Our target was a luciferase domain-containing protein from Nonomuraea, possibly a single domain of it. The site was a largely helical surface with neighbouring strands and loops, mixing hydrophobic side chains with several acidic ones.

The target sequence was: MVIDTRRGPTFTVRGTEILKLAGGDEVQVRLTTPAIDRLAPYLRECGQVQACPDPAWVAVRMDAEPDLDLLFALTSVAIKEHVA

The starting binder was this nanobody: DVQLVESGGGLVQAGGSLRLSCAASGFTFSDSTMYWGRQAPGKGREWVSGIDGDGSFTAYASSVKGRFTISRDNAKNTLYLQMNNLKPEDTALYYCVKLDGDIESILLGGRPDYYWGQGTQVTVSS

The predicted pose of the binder on its target:
Amino acid sequence: MVIDTRRGPTFTVRGTEILKLAGGDEVQVRLTTPAIDRLAPYLRECGQVQACPDPAWVAVRMDAEPDLDLLFALTSVAIKEHVA
Amino acid sequence: DVQLVESGGGLVQAGGSLRLSCAASGFTFSDSTMYWGRQAPGKGREWVSGIDGDGSFTAYASSVKGRFTISRDNAKNTLYLQMNNLKPEDTALYYCVKLDGDIESILLGGRPDYYWGQGTQVTVSS
Repeated sequence: MVIDTRRGPTFTVRGTEILKLAGGDEVQVRLTTPAIDRLAPYLRECGQVQACPDPAWVAVRMDAEPDLDLLFALTSVAIKEHVA
Repeated sequence: DVQLVESGGGLVQAGGSLRLSCAASGFTFSDSTMYWGRQAPGKGREWVSGIDGDGSFTAYASSVKGRFTISRDNAKNTLYLQMNNLKPEDTALYYCVKLDGDIESILLGGRPDYYWGQGTQVTVSS
């Protein structure tokens, strides 16, 4: 699956980088710590989502087409957190 | 009621172009992730392209990257797919698709509900 962010492997909202293609089948998304805290019970149950060293970010494995729904849903959360 | 009405399909020779449209109603279009899907004869449905609510983020199946362009006009509640350099393997019924699910259910491994249009036929002759 190929992601088009217009400018290569990253995507920004209002000057803040919120999505990175981290090589292979991994995408990193900046959800922010408030959103991660709110979603924590659900994130713990999702094996495709893992923590990053930066606590505002999560990593998502993109192995199959159902994973695209997950990516769009997480990206929508990240966009909303950065346009407020 | 969610309604998705596709148009713009037809018969075209290989190498040709078509532009598909999807008129959407019954929901807040600008808040919704939208997809194009397709189903070739005798095959399952496959994902073609997706776009977020404001059009800032798009994704494409590898088979169509560089040839197809998804776009949206939120003032007209319309989703588009520009298809260039069409190939016989692009022959399919093309569907406009709305995701109906929330992040919590997706994270728990639930499959989101989708609303599908009736589809528009694209036939590419060699």

The structures and binding effects described here were computed, so they are plausible estimates and not measurements. Numbering runs sequentially along each chain, without an antibody numbering scheme.

At the outset, the binder's CDR1 and CDR2 loops gathered around target Phe72, while CDR3 covered the helical surface around target Tyr42, Asp69 and Leu70. A script made each candidate by placing substitutions in the best design so far, which we will call the reference.

The first candidate, Pro112Ala in CDR3, was predicted to impair binding severely. The proline had rested against target Asp69, and with alanine the binder could not be placed reliably. The rigid ring may have both supplied a contact and held the loop in shape.

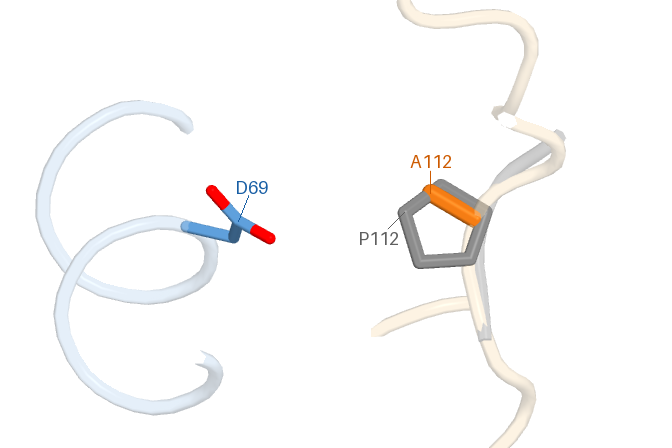
Pro112Ala is shown beside target Asp69, with the old side chain gray, the new one orange and target residues blue. Each close-up shows one of several predicted models, with close polar atoms joined by dashes; the description keeps to bonds found in a majority of the models.

Ser105Arg, also in CDR3, left predicted binding about the same. Neither serine nor arginine made a lasting contact, which suggests that this position contributed little to the interface. Elsewhere, binder Lys65 stopped packing against target Asp4. The substitution was not kept.

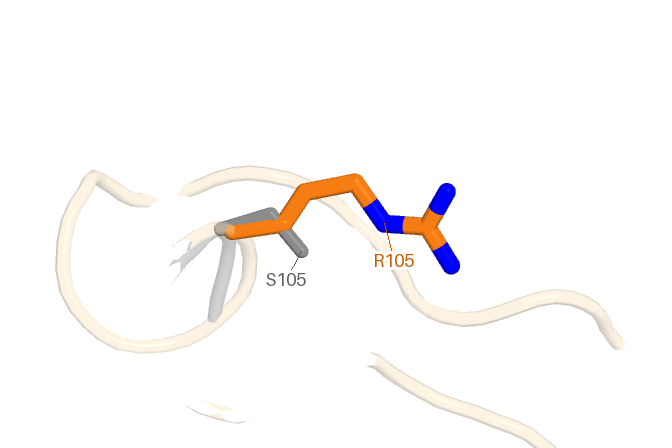
Ser105Arg is shown with no target residue near enough to draw.

With Leu107Tyr in CDR3, binding was predicted to be greatly impaired. Leucine had nestled among target Tyr42, Leu43, Cys46 and Leu70, whereas the tyrosine candidate had no dependable bound arrangement. That hydrophobic pocket probably could not accommodate a longer, rigid ring with a polar tip.

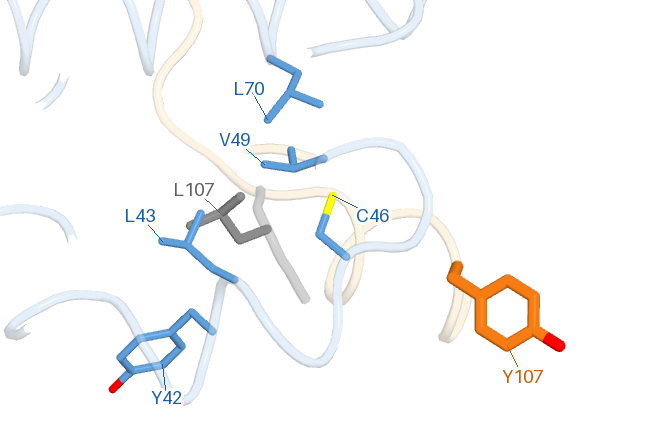
Leu107Tyr is overlaid on the earlier pose among target Tyr42, Leu43, Cys46, Val49 and Leu70.

The next candidate combined Asp52Asn and Asp54Ile in CDR2 with Ile103Val in CDR3, and was predicted to improve binding. Asn52 kept the aspartate's contact with target Phe72, and position 54 had no steady partner before or after. Val103 retained target Ala73 and Val77 but gave up Leu39 and Leu74, while binder Tyr35 gained a hydrogen bond to the backbone of target Asp69. Removing negative charge near an acidic site may have helped, although no substitution could be credited individually. This became the reference.

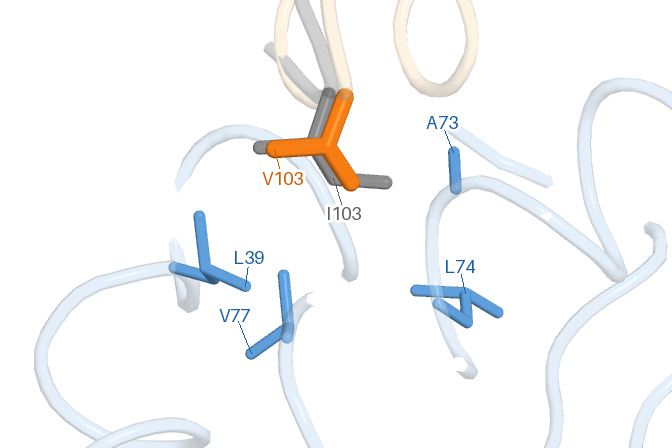
Ile103Val is shown with target Leu39, Ala73, Leu74 and Val77.

Ile51Trp in CDR2 was predicted to impair binding sharply. Isoleucine had only grazed target Phe72, yet tryptophan left the binder's placement uncertain. So slight a contact hardly explained the loss; perhaps the bulky ring disturbed the nanobody's own packing.

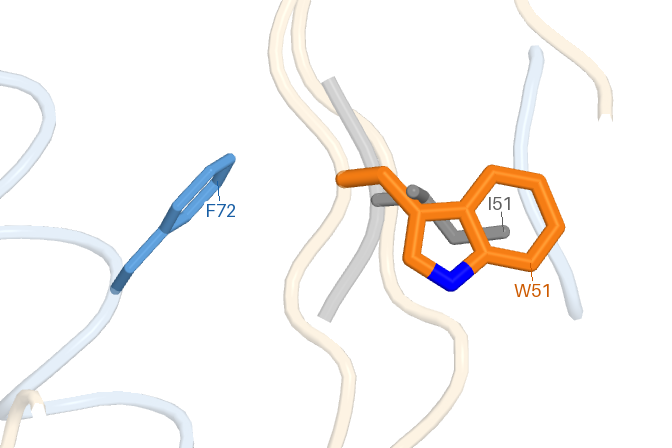
Ile51Trp is shown near target Phe72.

Asn52Tyr in CDR2, together with Val103Trp and Arg111Tyr in CDR3, was predicted to impair binding heavily. Asn52 had touched target Phe72, Val103 had met target Ala73 and Val77, and Arg111 had lacked a steady partner. No trustworthy complex emerged. The added rings may have crowded the interface, but their effects could not be separated.

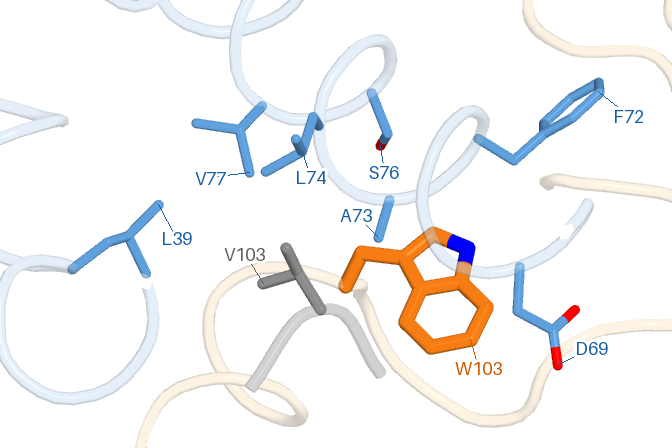
Val103Trp is shown with target residues including Phe72, Ala73 and Val77.

Gly101Leu in CDR3 was predicted to improve binding. Glycine had made no consistent contact, whereas leucine reached target Phe72. Covering more of that aromatic ring with a hydrophobic side chain plausibly outweighed the loss of packing between binder Leu99 and target Asp69. Leu101 was carried into the new reference.

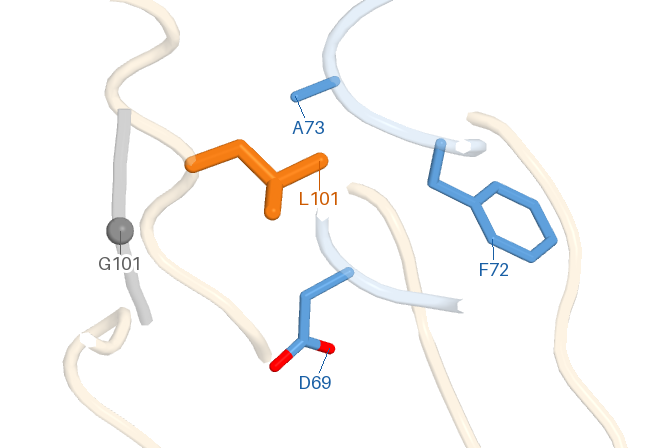
Gly101Leu is shown with target Asp69, Phe72 and Ala73.

For Ile106Pro in CDR3, the prediction was greatly impaired binding. Isoleucine had lain against target Leu70, and the proline candidate found no convincing position. Proline restricts the backbone and lacks an amide hydrogen, so it may have distorted the loop as well as removing that contact.

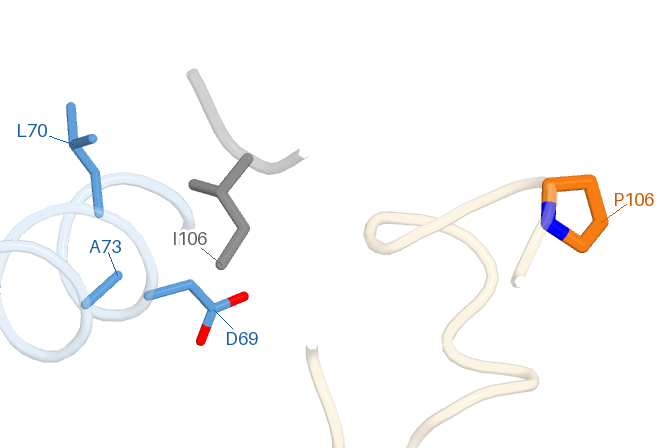
Ile106Pro is overlaid on the earlier pose beside target Asp69, Leu70 and Ala73.

Leu99Phe, near the start of CDR3, was predicted to impair binding substantially. Phenylalanine pressed against target Asp69, which leucine had merely brushed, but binder Pro112 lost its contact with that same residue. The ring may have displaced a more useful neighbour, so a new contact was not necessarily a gain.

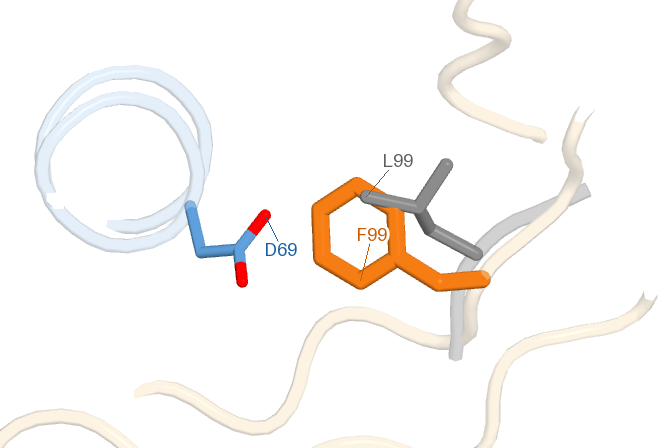
Leu99Phe is shown beside target Asp69.

Leu108Pro in CDR3 was predicted to impair binding severely. Leucine had leaned on target Tyr42 and Glu45, and with proline the complex became unreliable. As at position 106, lost packing and a constrained backbone were both plausible causes.

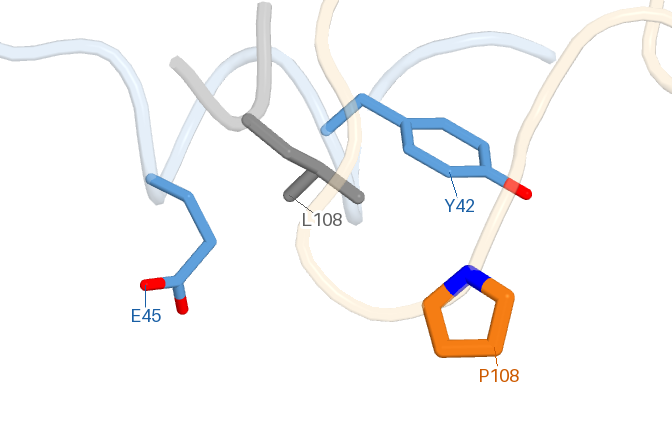
Leu108Pro is overlaid on the earlier pose beside target Tyr42 and Glu45.

Phe57Leu in CDR2 was predicted to improve binding. Leucine kept the ring's contacts with target Leu19, Leu71, Phe72 and Thr75, letting go of Ile3. Around it, binder Ile54 reached target Ile79, binder Ala59 met target Leu68, and binder Ser56 formed a backbone-to-backbone hydrogen bond with target Arg6. A smaller hydrophobic side chain apparently let the loop settle closer. This candidate became the reference.

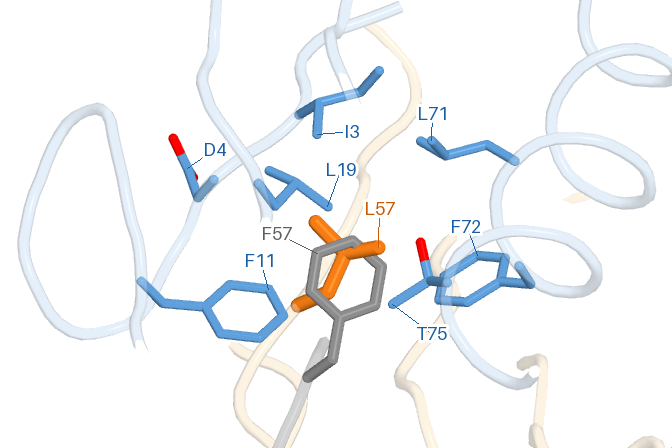
Phe57Leu is shown with target residues including Ile3, Leu19, Leu71, Phe72 and Thr75.

Asn52Met, Ser56Trp and Ala59Met, all in CDR2, were together predicted to impair binding greatly. Met52 extended beyond target Phe72 to Thr75, Ser76 and Ile79, and Met59 kept target Ile3 while exchanging Leu68 for Leu71 and Phe72. However, Trp56 lost the backbone bond to target Arg6 and most of the contact with Phe11. Binder Tyr35 also lost its hold on target Asp69 and Phe72. The combined bulk seemed to add packing at the expense of hydrogen bonds.

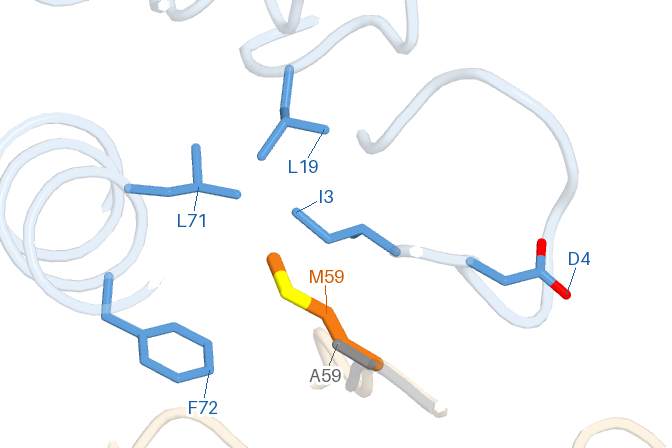
Ala59Met is shown near target Ile3, Leu71 and Phe72, with the old binder overlaid on the new pose.

A candidate carrying Leu99Tyr, Val103Phe and Leu107Asp in CDR3 was predicted to impair binding drastically. The original residues had sat by target Asp69, by Ala73 and Val77, and in the pocket beside Leu70, respectively, and no credible complex remained. Burying a charge at position 107 could have been costly, though either new ring might also have contributed.

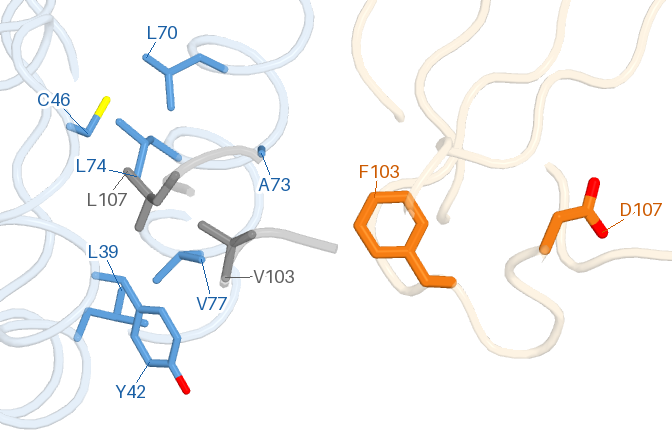
Val103Phe and Leu107Asp are overlaid on the earlier pose near target Tyr42, Cys46, Leu70, Ala73 and Val77.

Leu101Met in CDR3 was predicted to impair binding. In the reference, leucine touched target Phe72 and Ala73. Methionine held neither steadily, although binder Leu99 regained its packing against target Asp69. Branched leucine probably fitted this patch better than a more flexible chain.

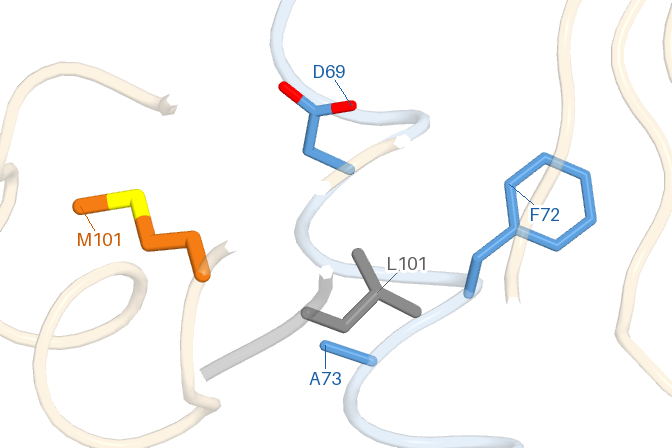
Leu101Met is shown with target Asp69, Phe72 and Ala73.

Gly50Leu and Ile54Ser in CDR2, combined with Leu107Thr in CDR3, were predicted to impair binding severely. Gly50 had skimmed target Phe72, Ile54 had met target Ile79, and Leu107 had occupied its pocket. The new binder could not be positioned with confidence. Crowding at position 50 or lost hydrophobic surface at the others could each have been responsible.

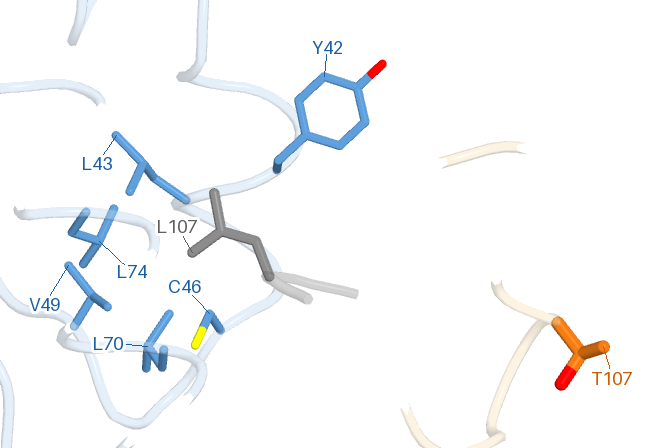
Leu107Thr is overlaid on the earlier pose among target residues including Tyr42, Leu43, Cys46 and Leu70.

Tyr114Leu, toward the end of CDR3, was predicted to impair binding strongly. Tyrosine had both packed against target Asp69 and hydrogen-bonded to it, while leucine gave no dependable arrangement. Its side chain cannot donate a hydrogen bond, which probably mattered beside a carboxylate.

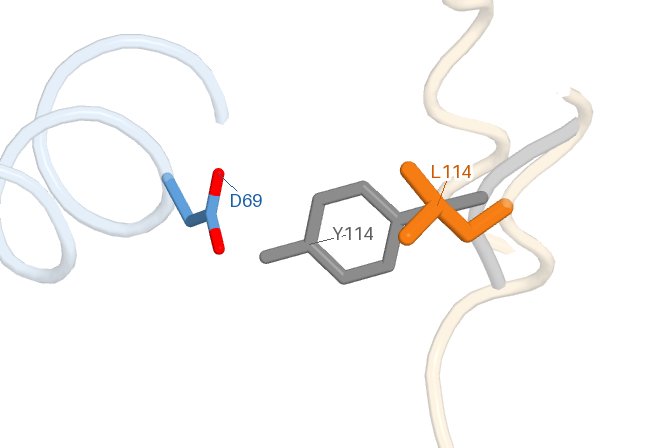
Tyr114Leu is overlaid on the earlier pose beside target Asp69.

With Ile51Phe in CDR2, binding was predicted to be greatly impaired. The faint contact with target Phe72 disappeared and the binder shifted. Binder Ile54 picked up target Lys80, but hydrogen bonds were lost from binder Tyr35 to target Asp69 and from binder Gly55 to target Arg6. Like tryptophan before it, phenylalanine may have been too bulky to support the loop's shape.

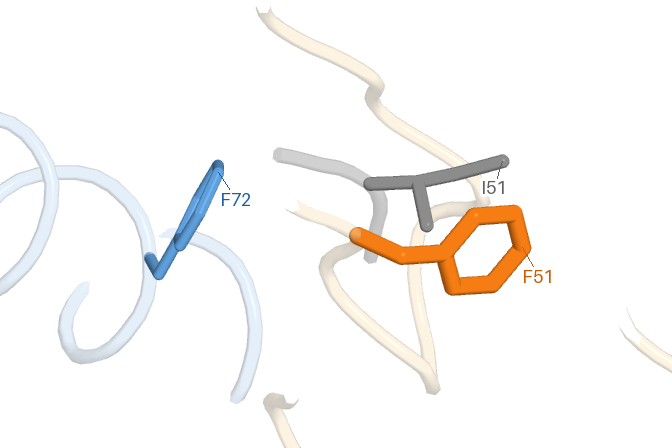
Ile51Phe is shown near target Phe72.

Tyr35Arg in CDR1 was predicted to leave binding essentially unchanged. Tyrosine had hydrogen-bonded to target Asp69 and rested against Phe72, whereas arginine formed salt bridges with target Glu65 and Asp69. Charge pairing seemed to compensate for what was lost, and the reference kept its tyrosine.

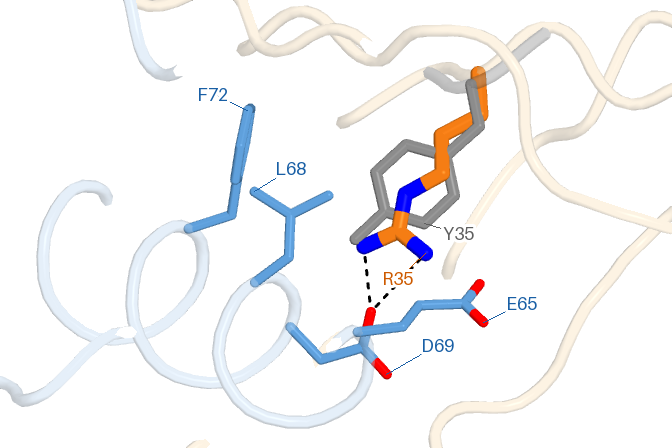
Tyr35Arg is shown with target Glu65, Leu68, Asp69 and Phe72.

Val103Thr in CDR3 was predicted to impair binding sharply. Valine had contacted target Ala73 and Val77, and threonine left no reliable complex. The two are similar in shape, so the likely problem was a hydroxyl replacing a methyl group against a nonpolar surface.

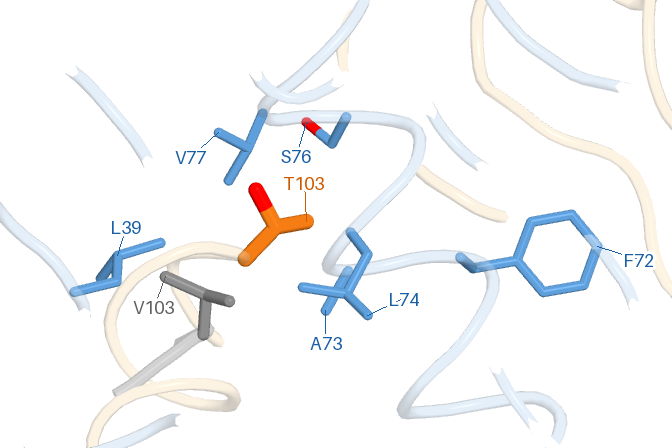
Val103Thr is overlaid on the earlier pose near target residues including Ala73 and Val77.

The best design overall was therefore the reference established by Phe57Leu, carrying Asp52Asn, Asp54Ile, Phe57Leu, Gly101Leu and Ile103Val. It was predicted to bind far better than the starting nanobody, with moderate confidence in the modelled interface.

Its sequence was: DVQLVESGGGLVQAGGSLRLSCAASGFTFSDSTMYWGRQAPGKGREWVSGINGIGSLTAYASSVKGRFTISRDNAKNTLYLQMNNLKPEDTALYYCVKLDLDVESILLGGRPDYYWGQGTQVTVSS

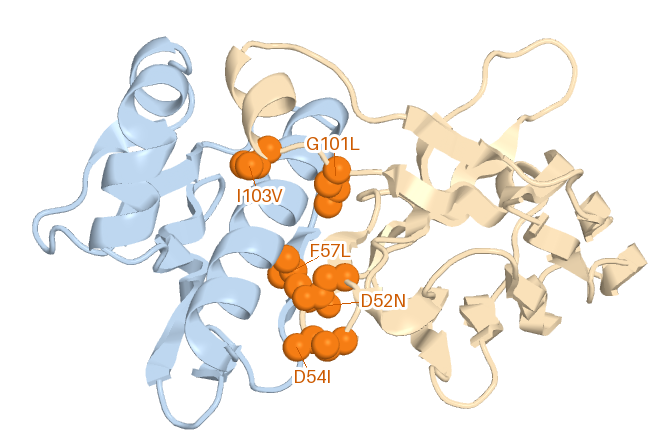
The final complex is shown with the target pale blue, the binder pale orange and the side chains that differ from the start as orange spheres.

What, then, did this target want from a binder? The predictions favored medium-sized hydrophobic side chains on its helices. Binder Leu57 and Leu101 flanked target Phe72, binder Val103 covered target Ala73 and Val77, and binder Ile106, Leu107 and Leu108 spanned the patch around target Tyr42 and Leu70.

They also favored polar partners for target Asp69: tyrosine at binder position 114 and tyrosine or arginine at 35, with Pro112 packed alongside. CDR2 and the adjoining framework did best lying close enough to form backbone hydrogen bonds with target Val2, Asp4 and Arg6. Uncharged residues at binder positions 52 and 54 belonged to that design, though their individual value remained untested.

The predictions argued against aromatic rings at binder positions 51, 99 and 107, proline at 106 or 108, methionine at 101 and a polar group at 103. Above all, they favored side chains that filled the available space while leaving neighbouring contacts and hydrogen bonds in place.